# Designing a minibinder for a SUKH-4 family immunity protein

The target is a SUKH-4 family immunity protein from Stenotrophomonas.

Target sequence: MPISQEEIDHSALLLEAQRVSDHLEPYPNNNMMFHSRLQRFEADDRMLAIFGQVLGGLFFVDLKDGSVGLLPIDCEVSLQYCNSDLRSFAAIHTAFMAAIRPALNSNEDIAESTLMELEASFRNCDATSMADENNFWPACLYELSEGFFPLSSKNVELHRSLGIDLNYPW

Starting minibinder: MKITFEELKQKTEKIVQRRKPIALKYFKDDESLEEFIKNVIEIVASKHGYDITEEEAEKLIKFLKKLVRQ

Here is the predicted structure of the unmutated complex.
């Protein structure tokens, strides 16, 4: 049977999602990890490909429209918007990691000018990603501004004391 | 610069609301949930140089626990 245009479009998104998951830098202590194997998830009208994770949820690409979101782990909370597409997700993630890498080893706050430059860069890359303060990336920047994100050594120890394995991604 | 208690409450509320799936999944009992919440409060208070009193901490912990469990 011939392959439909829908199957061809899904295959292209799956290949791009695999490329993203293979090449993006993980964030230490399992804050952002990317999977070696994609997992498909189907519910209602959604066809999702899971390609990575944060501690509180799973990154997916919606195979119908190419948008990227976060599926909250063990919660009935609504899906969280990340990006208009995988390319903008990868670009924003790369910029995020480049900006925070110096601070990851020092427990020091990110400079306010760096946060402002990062926000502007995210908005220029994917305005929809930044349009709602409840979206994934604005939330990450807010947590960074308050010193909560990335996980401090105290936070890591708290999670470890409860048996949460921060070193075992999916 | 110094923030008010109400500002501390708003900042910690925003973080806890965002981290609610983690709290619900991994910090289910009262003791573990309180420890997670105390850690959020400590981080934000320290960031802003806020010297939280024991009474203020108790009020804020109760508020944030209710937020997670609603």
């Amino acid at each position: 049977m011939p392959i439909s245009q829908e199957e061809i479009d899904h295959s292209a998104l799956l290949l791009e999602a695999q490329r993203v998951s293979d090449h993006l830098e993980p964030y230490p202590n399992n804050n952002m990890m990317f999977h070696s194997r994609l997992q498909r998830f189907e519910a209602d009208d959604r066809m999702l490909a899971i390609f990575g994770q944060v501690l509180g949820g799973l990154f997916f690409v919606d195979l119908k429209d190419g948008s990227v979101g976060l599926l909250p782990i063990d919660c009935e909370v609504s899906l969280q918007y990340c990006n208009s597409d995988l390319r903008s997700f990868a670009a924003i993630h790369t910029a995020f990691m480049a900006a925070i890498r110096p601070a990851l080893n020092s427990n020091e706050d990110i400079a306010e000018s760096t946060l402002m430059e990062l926000e502007a860069s995210f908005r220029n890359c994917d305005a929809t990603s930044m349009a709602d303060e409840n979206n994934f990336w604005p939330a990450c920047l807010y947590e960074l501004s308050e010193g909560f994100f990335p996980l401090s050594s105290k936070n890591v120890e708290l999670h470890r004391s409860l048996g949460i394995d921060l070193n075992y991604p999916w | 610069m110094k923030i008010t208690f109400e500002e501390l409450k708003q900042k910690t509320e925003k973080i806890v609301q965002r981290r609610k799936p983690i709290a619900l999944k991994y910090f289910k009992d009262d003791e573990s949930l309180e420890e997670f919440i105390k850690n959020v409060i400590e981080i934000v208070a320290s960031k802003h140089g806020y010297d939280i009193t024991e009474e203020e901490a108790e009020k804020l912990i109760k508020f944030l626990k209710k937020l997670v469990r609603q």

Every structure and binding outcome here is a prediction, with no affinity experiment behind it.

## Round 1: K14->R

K14, on the binder's first helix, forms a salt bridge with target E133 and rests against Y142. What happens if arginine carries the charge instead?

Predicted affinity stays about the same, so the parent sequence is kept. R14 touches both residues without the salt bridge, and binder R18 loses its hydrogen bond to the E133 backbone. Either long, basic side chain seems to fit.

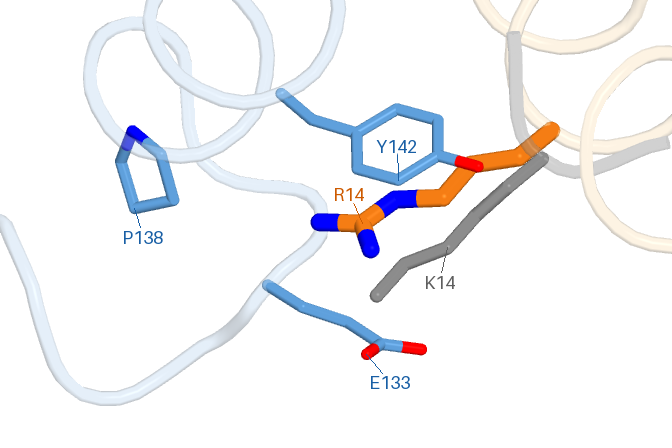
K14->R beside target E133, P138 and Y142, with the old side chain gray, the new one orange and target residues blue. Throughout, dashed lines are the polar contacts of just the one model drawn; the discussion ignores those that don't recur across predictions.

## Round 2: F36->I and K47->Q

On the binder's second helix, F36 grazes target L158, while K47 lies against E146 and pairs with D109. How does the helix fare with less bulk and less charge?

The pair is expected to reduce affinity and is dropped. The binder shifts, bringing I36 against target Y168 and W170. Q47 keeps E146 but loses D109, and binder Y26 and F27 leave target I164. The new hydrophobic contacts apparently do not repay these losses.

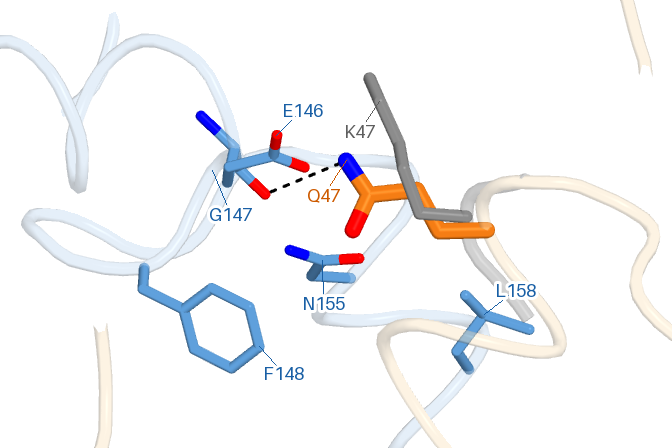
K47->Q near target E146, G147 and F148, with the parent overlaid on the new pose.

## Round 3: L24->R

Binder L24, late in the first helix, has no lasting contact with the target. Does an arginine here make a difference?

This change is expected to enhance affinity, and it joins the parent sequence. R24 forms salt bridges with target D74 and E76. Its length and positive charge probably let it engage an acidic loop that leucine was not using.

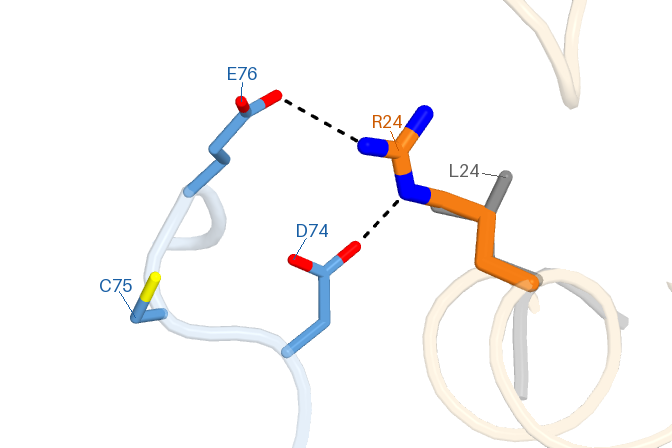
L24->R beside target D74, C75 and E76.

## Round 4: R18->L, R24->A, Y26->Q and E35->D

Binder R18 touches target A139 and pairs with E143, and R24 holds D74 and E76. Y26 meets I164, while E35, on the second helix, meets L158. What follows when all four become smaller?

A reduction in affinity is expected, and the parent sequence stands. L18 retains only A139, A24 and Q26 lose touch with the target, and D35 just brushes L162. Both ionic and hydrophobic contacts disappear, so no single change can be blamed.

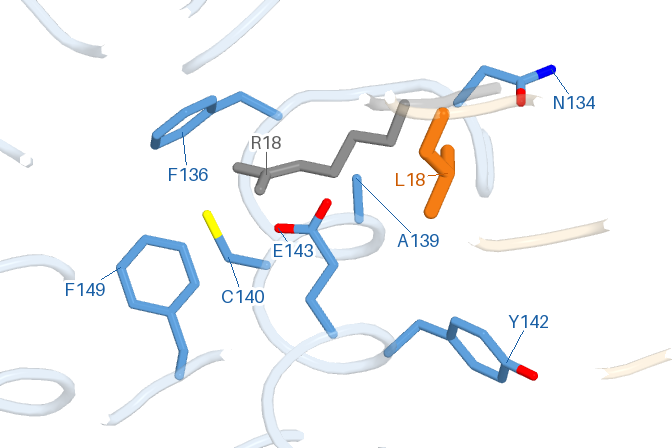
R18->L near target A139, Y142 and E143.

## Round 5: P21->L, R24->K, I43->V and K47->R

In the first helix, P21 touches target V77 and R24 pairs with D74 and E76. In the second, I43 sits on G147 and F148, and K47 pairs with D109. Three of these changes are conservative, but how does the set behave?

It is expected to reduce affinity sharply and is discarded. L21 meets D74, while K24 makes no stable contact. V43 keeps the same partners, and R47 trades D109 for a hydrogen bond to the S145 backbone. The lost salt bridges may contribute, since keeping a charge does not guarantee keeping its partner.

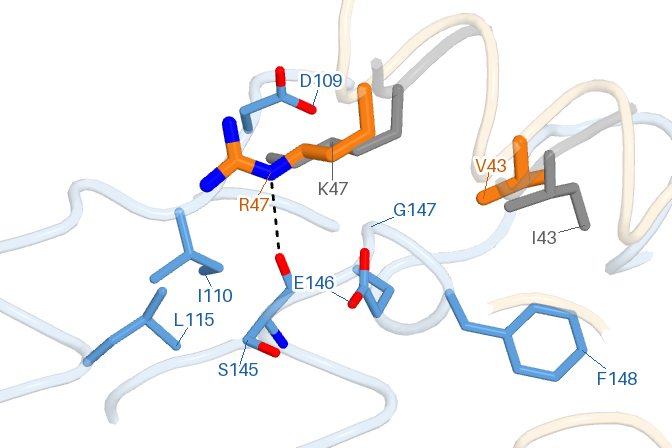
K47->R and I43->V near target D109, S145, E146, G147 and F148.

## Round 6: K14->R, R18->Q, I22->V and E35->L

In the parent sequence, K14 leans on target Y142, and R18 touches A139 and pairs with E143. I22 covers L55 and G56, and E35 meets L158. What does this mix of polar and hydrophobic swaps do?

It is expected to enhance affinity greatly, and all four changes are carried forward. R14 adds a salt bridge to E133. Q18 hydrogen-bonds to E143 and the A139 backbone, V22 keeps L55, and L35 lightly touches L158.

Glutamine's amide may suit this polar spot especially well. K14->R made little difference alone, so any benefit from it probably depends on the other changes.

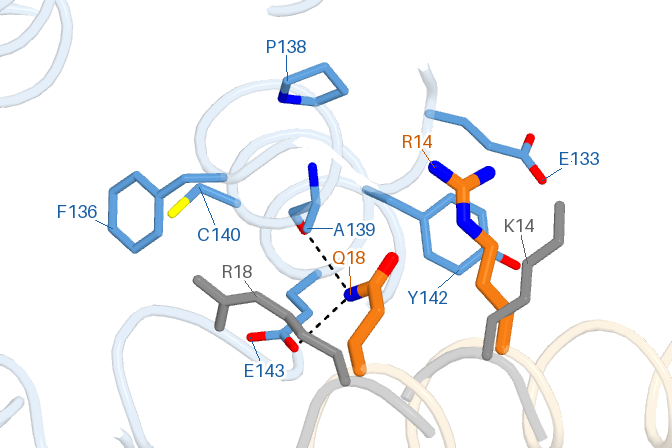
R18->Q and K14->R near target E133, A139, Y142 and E143.

## Round 7: K11->N and Q18->N

Binder K11, in the first helix, forms a salt bridge with target E146, and Q18 bonds to A139 and E143. How does asparagine serve in both places?

Affinity is expected to fall, so neither change stays. N11 hydrogen-bonds to Y142 and E146 but has no charge to offer. N18 still touches A139 without the hydrogen bonds, which suggests that an amide one carbon shorter cannot reach.

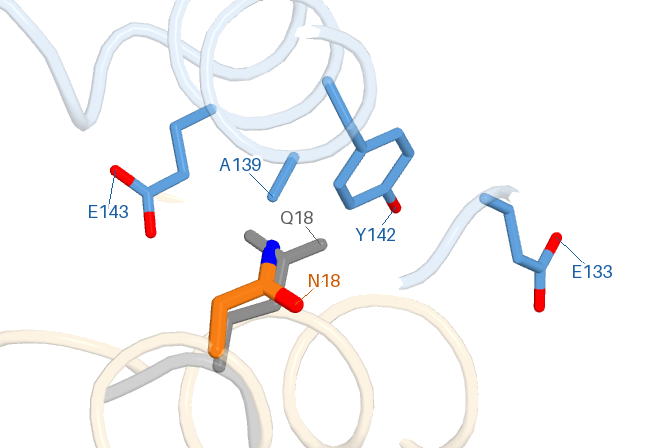
Q18->N near target A139, Y142 and E143.

## Round 8: K25->E, F36->Y, I43->V and K47->M

Binder K25, late in the first helix, rests on target I73. F36 skims F148, I43 contacts G147, F148 and N155, and K47 lies along E146. What comes of changes that include removing two lysines?

The set is expected to reduce affinity severely and is rejected. The binder adopts a different pose, with E25 by target C75, Y36 bonded to Q53, V43 against M33 and W170, and M47 against P26 and W170. A more negative binder may suit the original acidic site poorly, though the cause is not isolated.

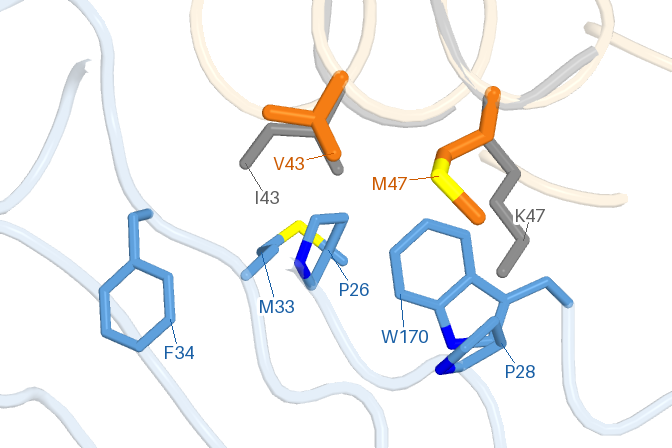
I43->V and K47->M near target P26, M33 and W170, with the parent overlaid on the new pose.

## Round 9: Q70->S

Q70 is the binder's last residue and makes no sustained target contact. Does serine matter here?

Essentially no change in affinity is expected, and the parent sequence remains. S70 also stays clear of the target, which probably explains the tolerance.

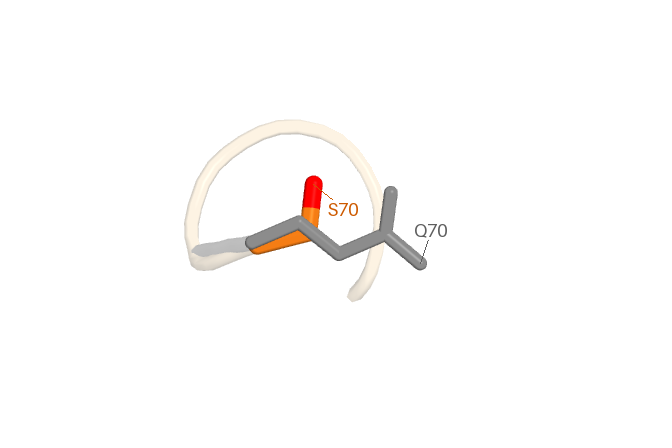
Q70->S, with no target residue near enough to draw.

## Round 10: R14->P and F36->N

Binder R14 pairs with target E133 and lies against Y142, while F36 only grazes F148. What do proline and a small polar residue do in these helices?

A large drop in affinity is expected, and both are discarded. The pose shifts, neither new residue holds the target, and Q18 loses its hydrogen bonds. Proline may distort the first helix, and asparagine may remove hydrophobic support from the second.

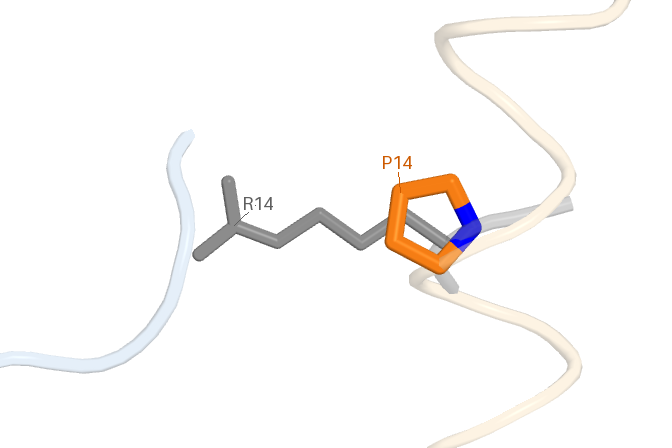
R14->P with the parent overlaid on the new pose and no target residue near enough to draw.

## Round 11: Y26->W

Binder Y26, at the end of the first helix, now rests on target L55. What does a larger ring do?

Expected affinity is largely unchanged, and tyrosine is retained. W26 contacts I164 instead, apparently exchanging one hydrophobic partner for a comparable one.

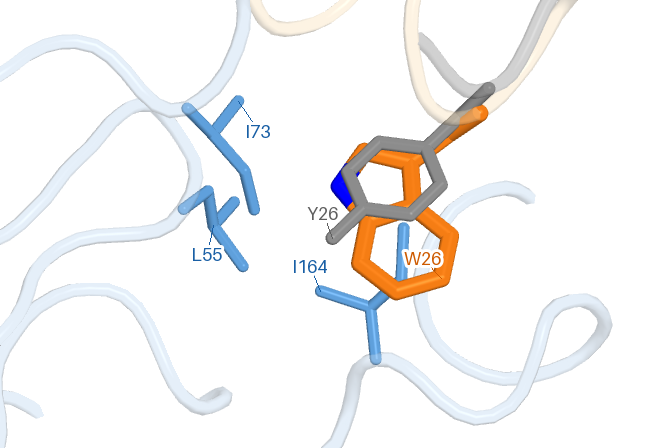
Y26->W among target L55, I73 and I164.

## Round 12: Q18->M and V22->F

Binder Q18 hydrogen-bonds to target A139 and E143, and V22 touches L55. How do two more hydrophobic side chains fare?

Together they are expected to reduce affinity, so the parent sequence holds. M18 touches A139 but cannot reproduce the amide's hydrogen bonds. F22 finds no partner beyond L55 despite its bulk, and binder N39 loses contact with L158. The missing polar bonds are a plausible cause.

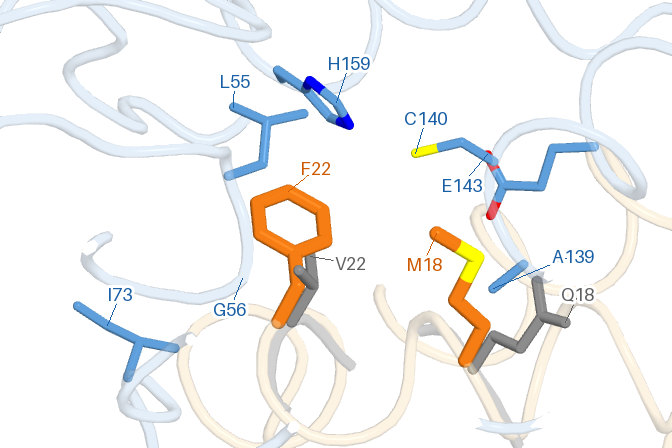
Q18->M and V22->F near target L55, G56, A139 and E143.

## Round 13: Q18->E and H48->F

Binder Q18 bonds to target A139 and E143, while H48, on the second helix, hydrogen-bonds to E146. Both replacements have shapes much like the originals, so what is the result?

They are expected to reduce affinity greatly and are not kept. The binder docks differently, with E18 beside target C75 and F48 out of contact. In the original pose, glutamate would probably repel E143, and phenylalanine could not hydrogen-bond to E146.

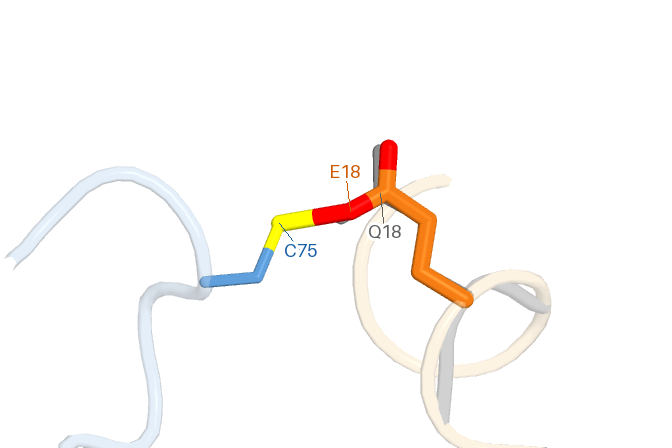
Q18->E beside target C75, with the parent overlaid on the new pose.

## Round 14: R24->L and A57->L

Binder R24 forms salt bridges with target D74 and E76, whereas A57, on the third helix, is out of contact. What does leucine do at both?

Predicted affinity hardly moves, and the parent sequence is retained. L24 touches D74 without salt bridges, and L57 makes no target contact. This tempers round 3: the arginine's benefit may depend on the surrounding sequence, or L57 may compensate in a way the contacts do not explain.

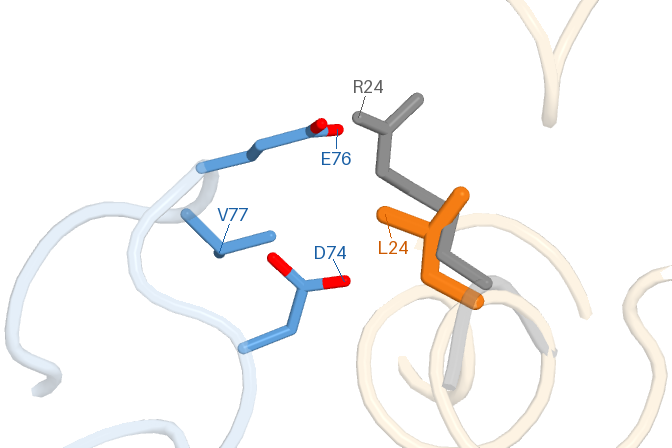
R24->L beside target D74, E76 and V77.

## Round 15: K25->H and F27->L

Binder K25 rests on target I73, and F27, in the loop after the first helix, touches I164. How do histidine and leucine compare?

The pair is expected to enhance affinity and enters the parent sequence. H25 keeps I73, while L27 meets both L162 and I164. Binder V22 also gains I164, Y26 gains I73 and F36 gains H159. The smaller loop residue may let this region settle closer, though the two changes cannot be separated.

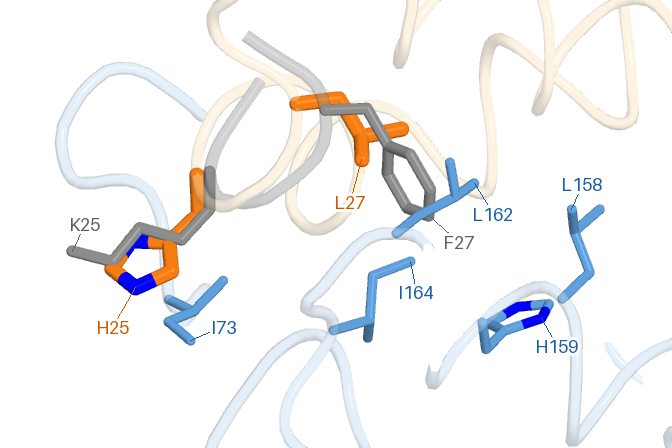
F27->L and K25->H near target I73, L162 and I164.

## Round 16: F36->W

Binder F36 now nestles against target H159, L162 and I164. What does tryptophan bring?

Affinity is expected to stay much the same, so phenylalanine remains. W36 hydrogen-bonds to H159 and keeps L162 but leaves I164, and R14 loses a bond to the E133 backbone. Gains and losses seem to cancel.

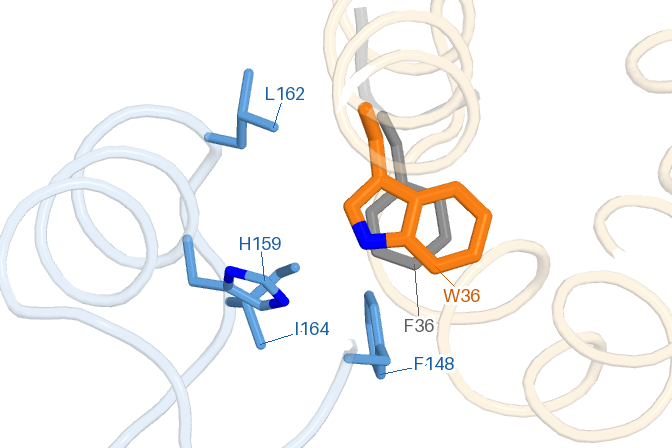
F36->W among target F148, H159, L162 and I164.

## What the target wants from a binder

The best design comes from round 15 and is expected to bind far more strongly than the start. It carries K14->R, R18->Q, I22->V, L24->R, K25->H, F27->L and E35->L.

Its sequence: MKITFEELKQKTERIVQQRKPVARHYLKDDESLELFIKNVIEIVASKHGYDITEEEAEKLIKFLKKLVRQ

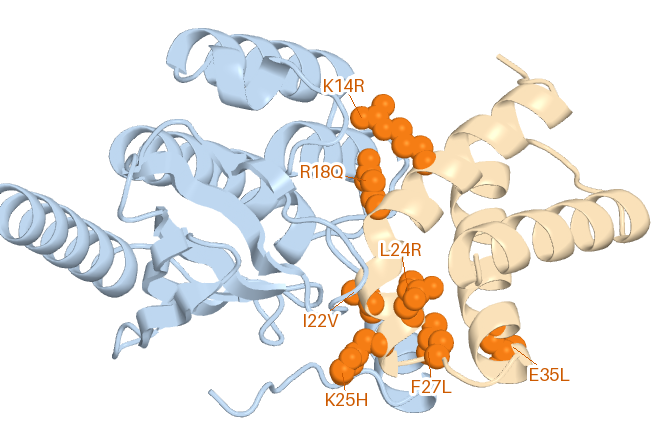
The final complex, with the target pale blue, the binder pale orange and side chains that differ from the start as orange spheres.

The predictions favor basic residues and hydrogen-bond donors facing the target's acids. Binder K11 and H48 meet E146, R14 meets E133, R19 meets E143, and K47 meets D109. R24 engages D74 and E76, although leucine is tolerated in one setting. At binder position 18 they favor glutamine, which reaches both E143 and the A139 backbone.

They also favor hydrophobic contact in two regions. Binder I15, V40 and I43 gather around target F148, while V22, Y26, L27, L35 and F36 cover the surface formed by L55, I73, L162 and I164. Aromatic residues suit binder positions 26 and 36, with no clear predicted gain from tryptophan.

The predictions disfavor shorter, hydrophobic or acidic replacements for Q18, proline at position 14, and removing the charge of K11 or K47 or the hydrogen bond of H48. These warnings come from combined changes, so each is tentative for any single position.